A nanobody against an Hpt domain, mutation by mutation

The target is an Hpt domain protein from Comamonadaceae.

Target sequence: MSQTPQPIYLSIERAMEFIGDANGVLSLLKTLQQTLSDDLPRLQELLDKGEVYAANRILHQLKGFTPVFCVDSLVELVVQVEGMSKHAEASELRTAYAQLSPQLEALRQEVLDHLSRHSAA

Starting nanobody, numbered sequentially along the chain: EVQVVESGGGLVQPGGSLRLSCAASGFNLGDNDVFLAWYRQAPGNQHERVAIIIFRGFSYYRDSVKGRFTISRDNAKNTGYLQMNSLKSEDTAVYYCATGDLRYYRRGPESFYWGQGTQVTVSS

The predicted pose of the binder on its target:
């Protein structure tokens, strides 16, 4: 029987240091959940179409907010892929994003799991 | 060189309003990896964060000012604002604008770019 895993990419400790209270952290995570649910499919669609500039804009947003609540390893990978997106061709960017995408999807799921355990009415 | 300058402080009666401004130069307040915050310090108290704004306009407020204060920024002017409504005597303090890179926020307040402060006094 497997144990429920601890979050790998989400850091509630960092979010708490930033916000300062549990209700504020939940509010931030609700915003994050919606943002990831909207932006991750769009980012994949843009990359499939070769729309590198538009993909860069989404990656730039991810770079801006992941330091608040993500572990350093994910933050650093987002920074690396965002930096690459400024000058790489679409095929190179898709390859780099393929390494990042599973971690962002895991983050999205970890946020959703946290919210479901801590839902307030 | 990065500079941050506050303005808009003054003397106001209880229930009044003020708008503080935070003009920045040497970097872009509109970058998604930049935070803007307002802190205040009253005599005998420690610095406290009043409001913070980050990417996409996500903002968060100290409970004592929630609903009365609004933080915002105008990227075209590279300027942040704190709209202060329904002011109370306990809001009397020096108000400081702070900004910096979100990636280094956890290093603490000494890593921020600070203004010199603007006095807000709420009294009859």
């Amino acid at each position: 029987m497997s144990q429920t895993p601890q979050p790998i990419y989400l850091s509630i400790e960092r979010a708490m240091e930033f916000i300062g209270d549990a209700n504020g952290v939940l509010s931030l995570l609700k915003t994050l959940q919606q943002t990831l649910s909207d932006d991750l499919p769009r980012l994949q669609e843009l990359l499939d179409k070769g729309e590198v500039y538009a993909a860069n804009r989404i990656l730039h947003q991810l770079k801006g907010f992941t330091p608040v609540f993500c572990v350093d390893s994910l933050v650093e990978l987002v920074v690396q892929v965002e930096g690459m997106s400024k000058h790489a061709e679409a095929s190179e960017l898709r390859t780099a994003y393929a390494q990042l995408s599973p971690q962002l999807e895991a983050l999205r799921q970890e946020v959703l799991d946290h919210l479901s355990r801590h839902s307030a009415a | 060189e990065v500079q941050v300058v506050e303005s808009g402080g003054g003397l106001v009666q209880p229930g009044g309003s003020l708008r503080l401004s935070c003009a920045a130069s040497g970097f872009n307040l509109g970058d998604n990896d930049v935070f803007l915050a307002w802190y205040r310090q009253a005599p005998g108290n420690q610095h406290e964060r009043v409001a913070i704004i980050i990417f996409r306009g996500f903002s968060y407020y100290r409970d004592s000012v929630k609903g009365r204060f609004t933080i915002s920024r105008d990227n075209a002017k590279n300027t942040g604002y704190l709209q202060m409504n329904s002011l109370k005597s306990e809001d009397t303090a020096v108000y400081y604008c702070a900004t910096g890179d979100l990636r280094y926020y956890r290093r603490g307040p000494e890593s921020f770019y600070w203004g010199q402060g603007t006095q807000v006094t709420v009294s009859s």

Every statement about binding here comes from a computed assessment of a modelled interface, so neither the structures nor the outcomes are measured.

What does F58L/R103G/Y105R do to the starting nanobody? Predicted affinity is far lower. In the starting design, F58 in CDR2 rests against the target's I19, L28 and T31, while in CDR3, R103 meets target P67 and Y105 meets target F18. The mutant cannot be placed reliably on the target, so its contacts are unknown. Removing aromatic rings from a largely nonpolar surface is a plausible cost, though no single mutation can be blamed.

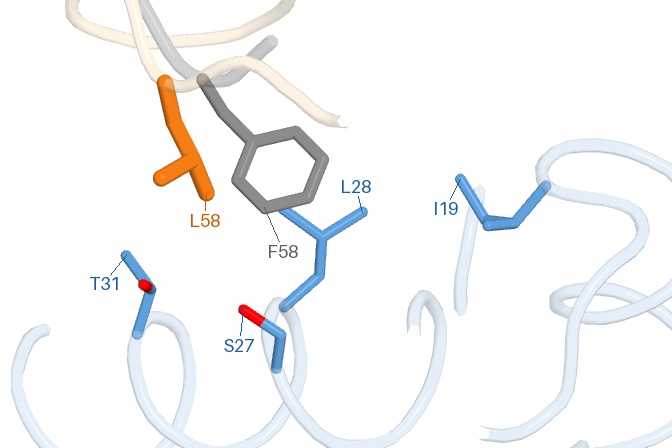
F58L beside target I19, L28 and T31, with the old side chain in gray, the new one in orange and target residues in blue. Dashes in these pictures mark polar contacts in a single prediction; the text counts only contacts that most of the models share.

How does L102F fare? It is predicted to destabilize the complex severely. The CDR3 leucine lies against target F18 and V68, and with phenylalanine the model finds no convincing bound arrangement. Both side chains are hydrophobic, so the trouble may be the size and shape of the ring.

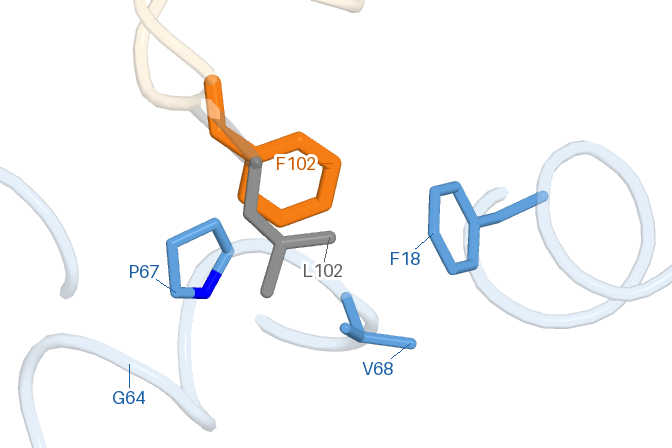
L102F with target F18, G64, P67 and V68.

What about R103A/R106D? This pair is predicted to impair binding. The nanobody's R106 forms a salt bridge with target E17 but also sits near the positively charged target R14. Aspartate pairs with R14 instead, which looks attractive, while alanine at 103 keeps only a trace of the contact with target P67. The new salt bridge apparently does not repay what the arginines provide.

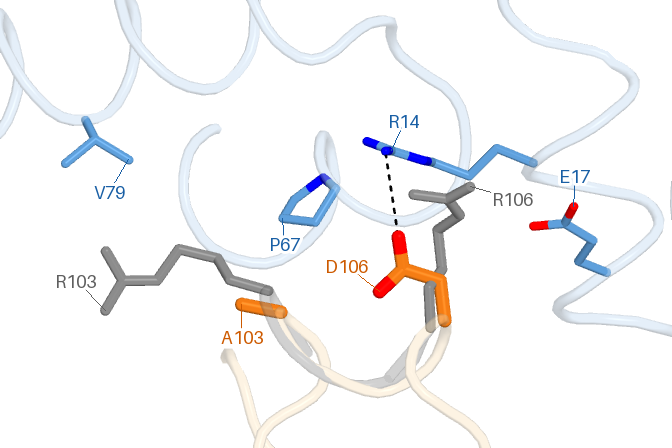
R103A and R106D with target R14, E17, P67 and V79.

What happens with Y60F? Predicted affinity is much higher, and this mutant becomes the incumbent, the design on which further mutations are made. The CDR2 tyrosine touches target I19, D21 and G24 and hydrogen bonds to D21. Without the hydroxyl, the ring settles against target F18, I19 and L28, suggesting that a place in this hydrophobic cluster is worth more than the hydrogen bond. The effects spread: nanobody N32 gains a hydrogen bond to target H60 and nanobody F58 reaches target F65, while CDR3 gives up contacts with target P67 and V68.

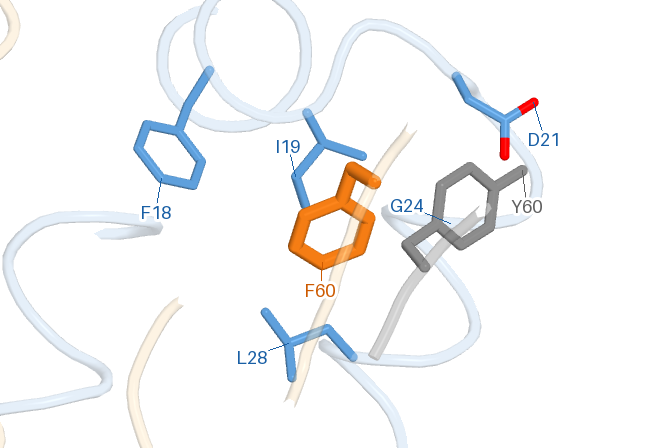
Y60F among target F18, I19, D21, G24 and L28.

Where does N32Q/I54Y take the new incumbent? It is predicted to impair binding badly. N32 in CDR1 hydrogen bonds to target H60, including its backbone, and I54 in CDR2 leans on target F18. Both replacements are larger and might crowd these sites, but the mutant has no dependable placement in which to check that idea.

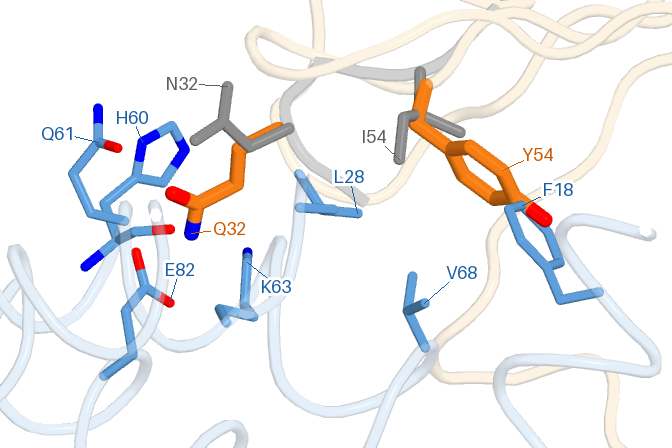
N32Q/I54Y laid onto the earlier design's pose, with target residues including F18, H60, Q61 and K63.

Does R106H make a difference? Predicted affinity is essentially unchanged, and the incumbent stays. Histidine keeps the contact with target R14 and removes the close approach of positive charges, but it loses the salt bridge that R106 now makes with target D72. The two effects may roughly cancel.

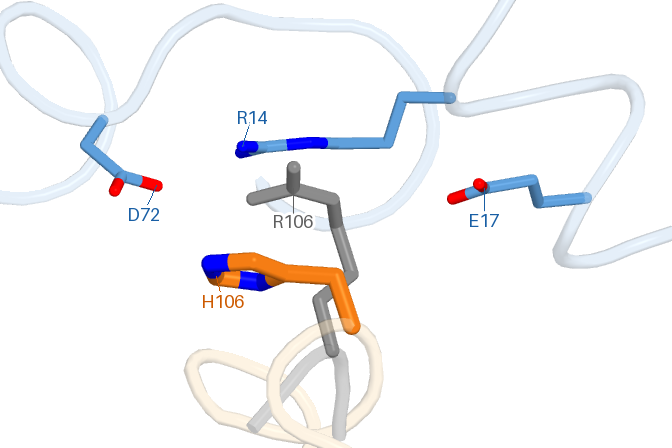
R106H near target R14, E17 and D72.

What comes of G30S/D101Y? The pair is predicted to stabilize the complex, and both mutations are carried forward. Neither position holds a steady contact with the target, before or after. Elsewhere, nanobody R56 gains contact with target F65 and nanobody L102 with target G64, while hydrogen bonds to target H60 and I19 are lost. This mixed exchange does not explain the gain, which may come indirectly from the shapes of CDR1 and CDR3.

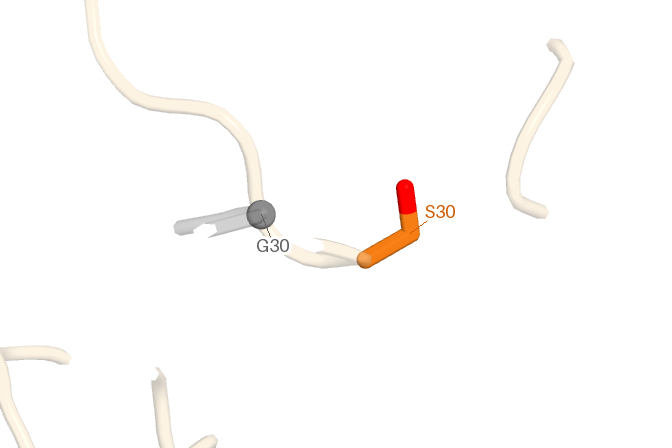
G30S, with no target residue close enough to be drawn.

How does the complex respond to N28D/L36M/S59A? Predicted affinity is higher, making this the incumbent. Again, none of the mutated positions is in steady contact with the target, but CDR1 engages differently. Its salt bridge to target K63 passes from D33 to D31, and its N32 gains hydrogen bonding to target H60. A better seated loop is a reasonable inference, although the credit belongs to the three mutations as a group.

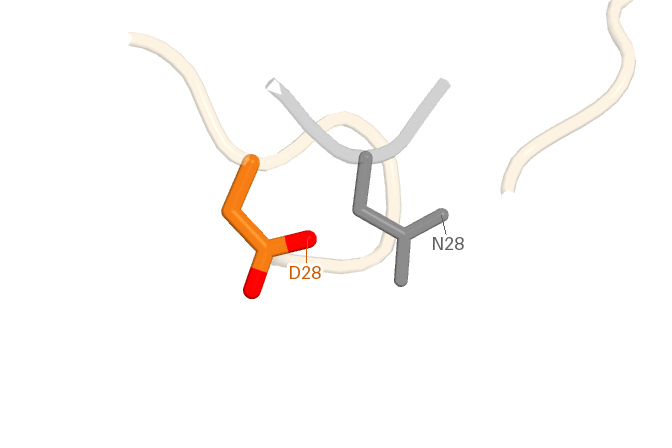
N28D, with no target residue near enough to appear.

What is the effect of S30G/F60Y/Y101D? Restoring these starting residues is predicted to destabilize the complex greatly. Positions 30 and 101 have little or no direct contact, and tyrosine at 60 touches target F18 and I19 just as phenylalanine does. Farther away, nanobody N32 loses its backbone hydrogen bond to target H60 and nanobody F58 leaves target F65. A new salt bridge from nanobody R103 to target E76 evidently cannot compensate. The result agrees with the earlier gains from Y60F and G30S/D101Y.

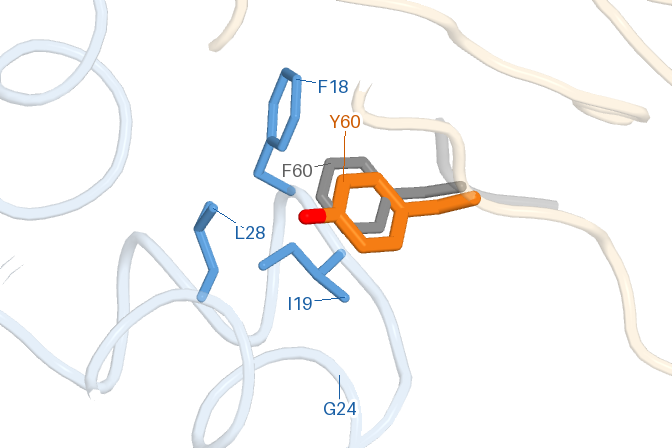
F60Y with target F18, I19, G24 and L28.

And F55Y/L102I? Predicted affinity is lower. Isoleucine at 102 preserves the leucine's contacts with target F18 and P67. In CDR2, F55 lies over target G64 and F65, whereas tyrosine keeps G64, leaves F65 and hydrogen bonds to target Q61. Nanobody F60 also loses touch with target F18. Exchanging aromatic packing for a polar contact may be a poor trade, though a cost from the isoleucine cannot be excluded.

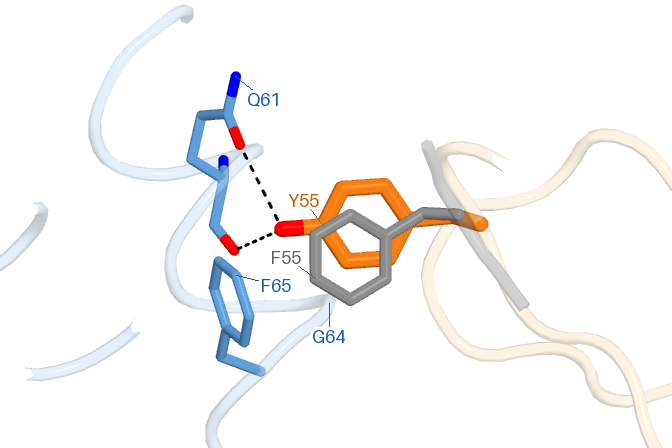
F55Y beside target Q61, G64 and F65.

What does N32S/R103G bring? It is predicted to impair binding. Serine only grazes target H60, Q61 and G64, without the asparagine's hydrogen bonds, and glycine removes the side chain that rests on target V79. The hydrogen bond from nanobody R56 to target Q61 disappears too. Both replacements seem too small to make up for the contacts they remove.

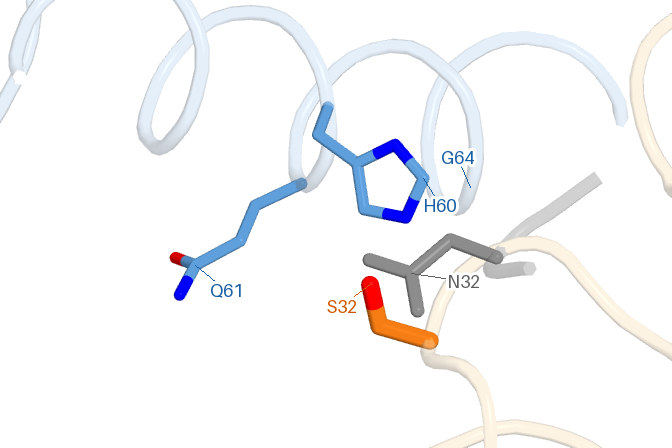
N32S near target H60, Q61 and G64.

How does I54F/R56T/F60I compare with the incumbent? Its predicted affinity is far lower. The new ring at 54 leaves target F18 for target L28, G64, F65 and V68. Threonine at 56 touches target F65 in place of the hydrogen bond to Q61, and isoleucine at 60 still meets target F18 and I19. Nanobody F58 loses its contact with F65, so the added ring may be competing with its neighbors for space. Touching more of the target need not mean fitting it better.

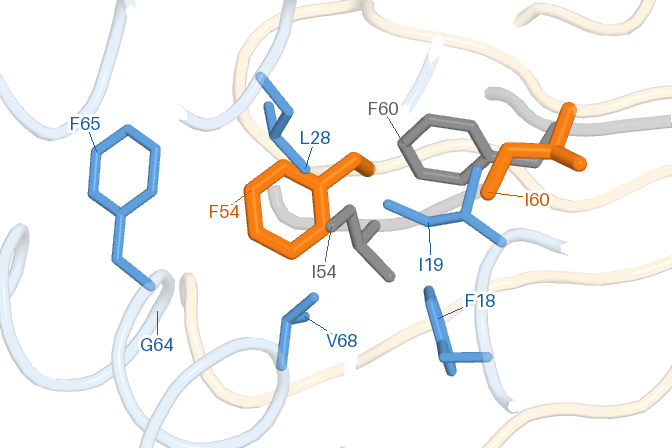
I54F and F60I with target F18, I19, L28, G64, F65 and V68.

What follows from F58Y/L102Y/R103V? The combination is predicted to destabilize the complex strongly. Tyrosine at 58 keeps target L28 but loses F65, and tyrosine at 102 gives up target F18 while hydrogen bonding to the backbone of target G64. Valine at 103 retains the contact with target V79. In CDR1, N32 loses some of its hydrogen bonding to target H60. Together with L102F, this suggests that position 102 has little tolerance for an aromatic ring.

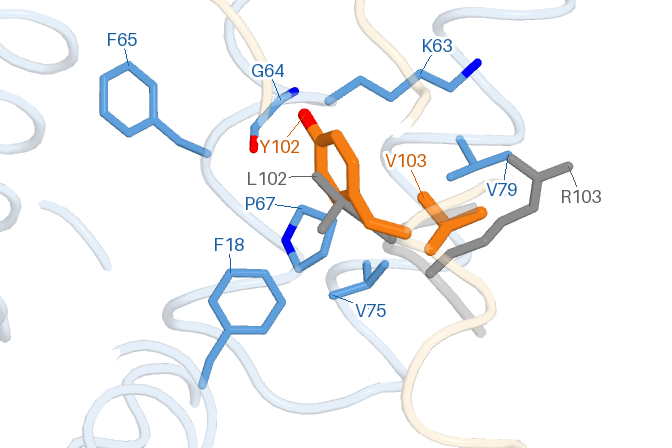
L102Y and R103V with target residues including F18, G64, P67 and V79.

What does I52Y do by itself? Predicted affinity is much lower. The CDR2 isoleucine sits against target F18. Tyrosine touches both F18 and I19 and hydrogen bonds to their backbone, which locally looks like progress. However, nanobody F60 loses target F18 and nanobody F58 loses target F65. The larger side chain probably makes its contacts at the expense of the surrounding aromatic packing.

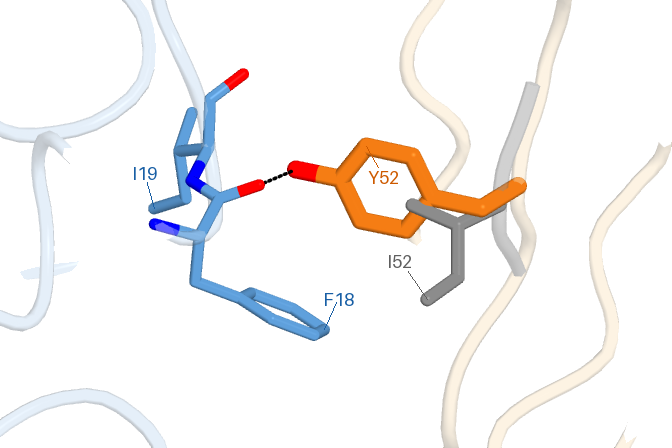
I52Y beside target F18 and I19.

How about F55S/R56W/R106S? These mutations are predicted to impair binding sharply. Serine at 55 merely brushes target G64, where phenylalanine covers both G64 and F65. Tryptophan at 56 hardly reaches target Q61 and lacks the arginine's hydrogen bond, while serine at 106 has only faint contact with target R14 and D72. All three sites lose contact, so the cost may well be shared.

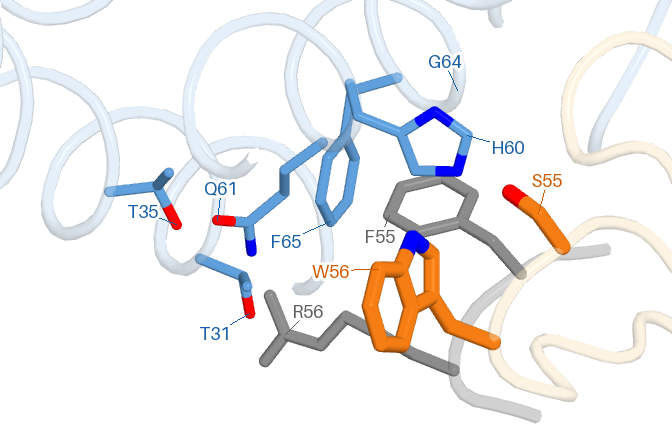
F55S and R56W with target residues including Q61, G64 and F65.

Does I54L/R106L shift the balance? Predicted affinity stays about level, and the pair is not adopted. Leucine at 54 meets target F18 as isoleucine does. Leucine at 106 lies along target R14, E17 and F18 without the charge repulsion, while the salt bridge from framework K66 to target D21 is lost. Both positions appear able to accommodate leucine, at least in combination.

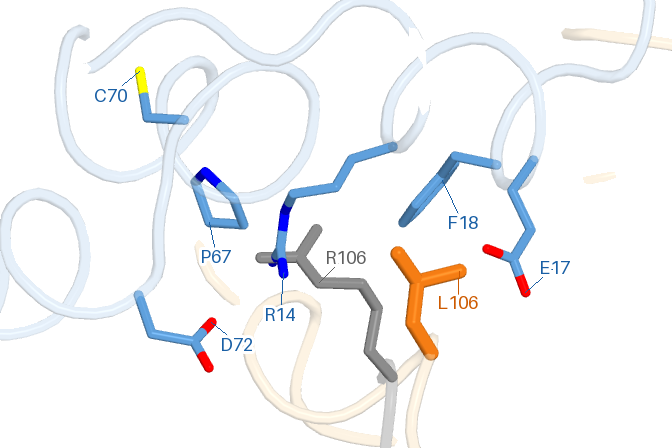
R106L with target residues including R14, E17 and F18.

What is the result of N32Y? It is predicted to leave binding much as it is, so the incumbent remains. Tyrosine abandons the hydrogen bonds to target H60 and lies against target Q61 and F65, while the salt bridge to target K63 moves from nanobody D31 back to D33. New packing seems to substitute for the lost hydrogen bonds, so asparagine is not the only workable residue here.

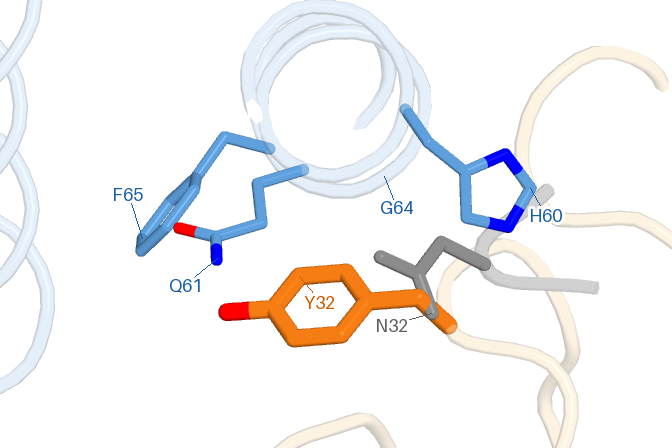
N32Y with target H60, Q61, G64 and F65.

The best design overall carries N28D/G30S/L36M/S59A/Y60F/D101Y. Its predicted affinity is far higher than that of the starting nanobody, and its interface is modelled with confidence.

Final sequence: EVQVVESGGGLVQPGGSLRLSCAASGFDLSDNDVFMAWYRQAPGNQHERVAIIIFRGFAFYRDSVKGRFTISRDNAKNTGYLQMNSLKSEDTAVYYCATGYLRYYRRGPESFYWGQGTQVTVSS

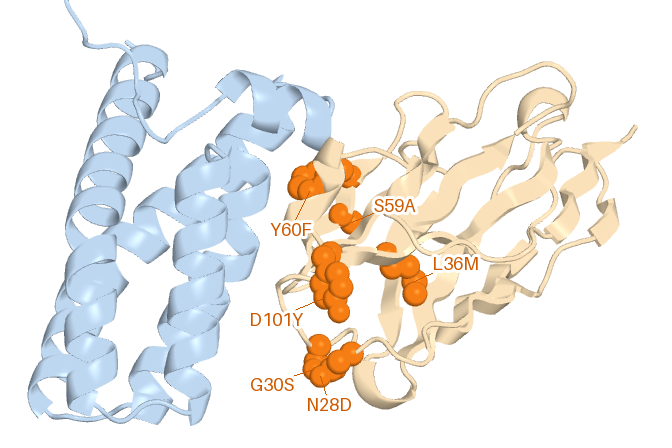
The whole final complex, with the target in pale blue, the nanobody in pale orange and the side chains that differ from the start as orange spheres.

The predictions favor a binder that covers the target's hydrophobic surface at F18, I19, L28 and F65 with closely fitting nonpolar side chains. CDR2 supplies much of this, with phenylalanines at 55, 58 and 60, isoleucine at 52, and isoleucine or leucine at 54. The clearest single preference is phenylalanine over tyrosine at 60. From CDR3, L102 and Y105 add to the cover on target F18 and R103 reaches target V79. Every mutant replacing R103 has lower predicted affinity, though none changes it alone.

The polar contacts look more adaptable. The favored design pairs a CDR1 aspartate with target K63, N32 with target H60, R56 with target Q61 and K66 with target D21, yet position 32 also accepts tyrosine and 106 accepts histidine or leucine. G30S/D101Y and N28D/L36M/S59A are worth keeping as groups, despite making little direct contact.

The predictions argue against aromatic rings at nanobody positions 52, 54 and 102, against cutting several contact residues down to glycine or serine, and against adding a hydrogen bond at the price of hydrophobic packing on the target's F18 and F65.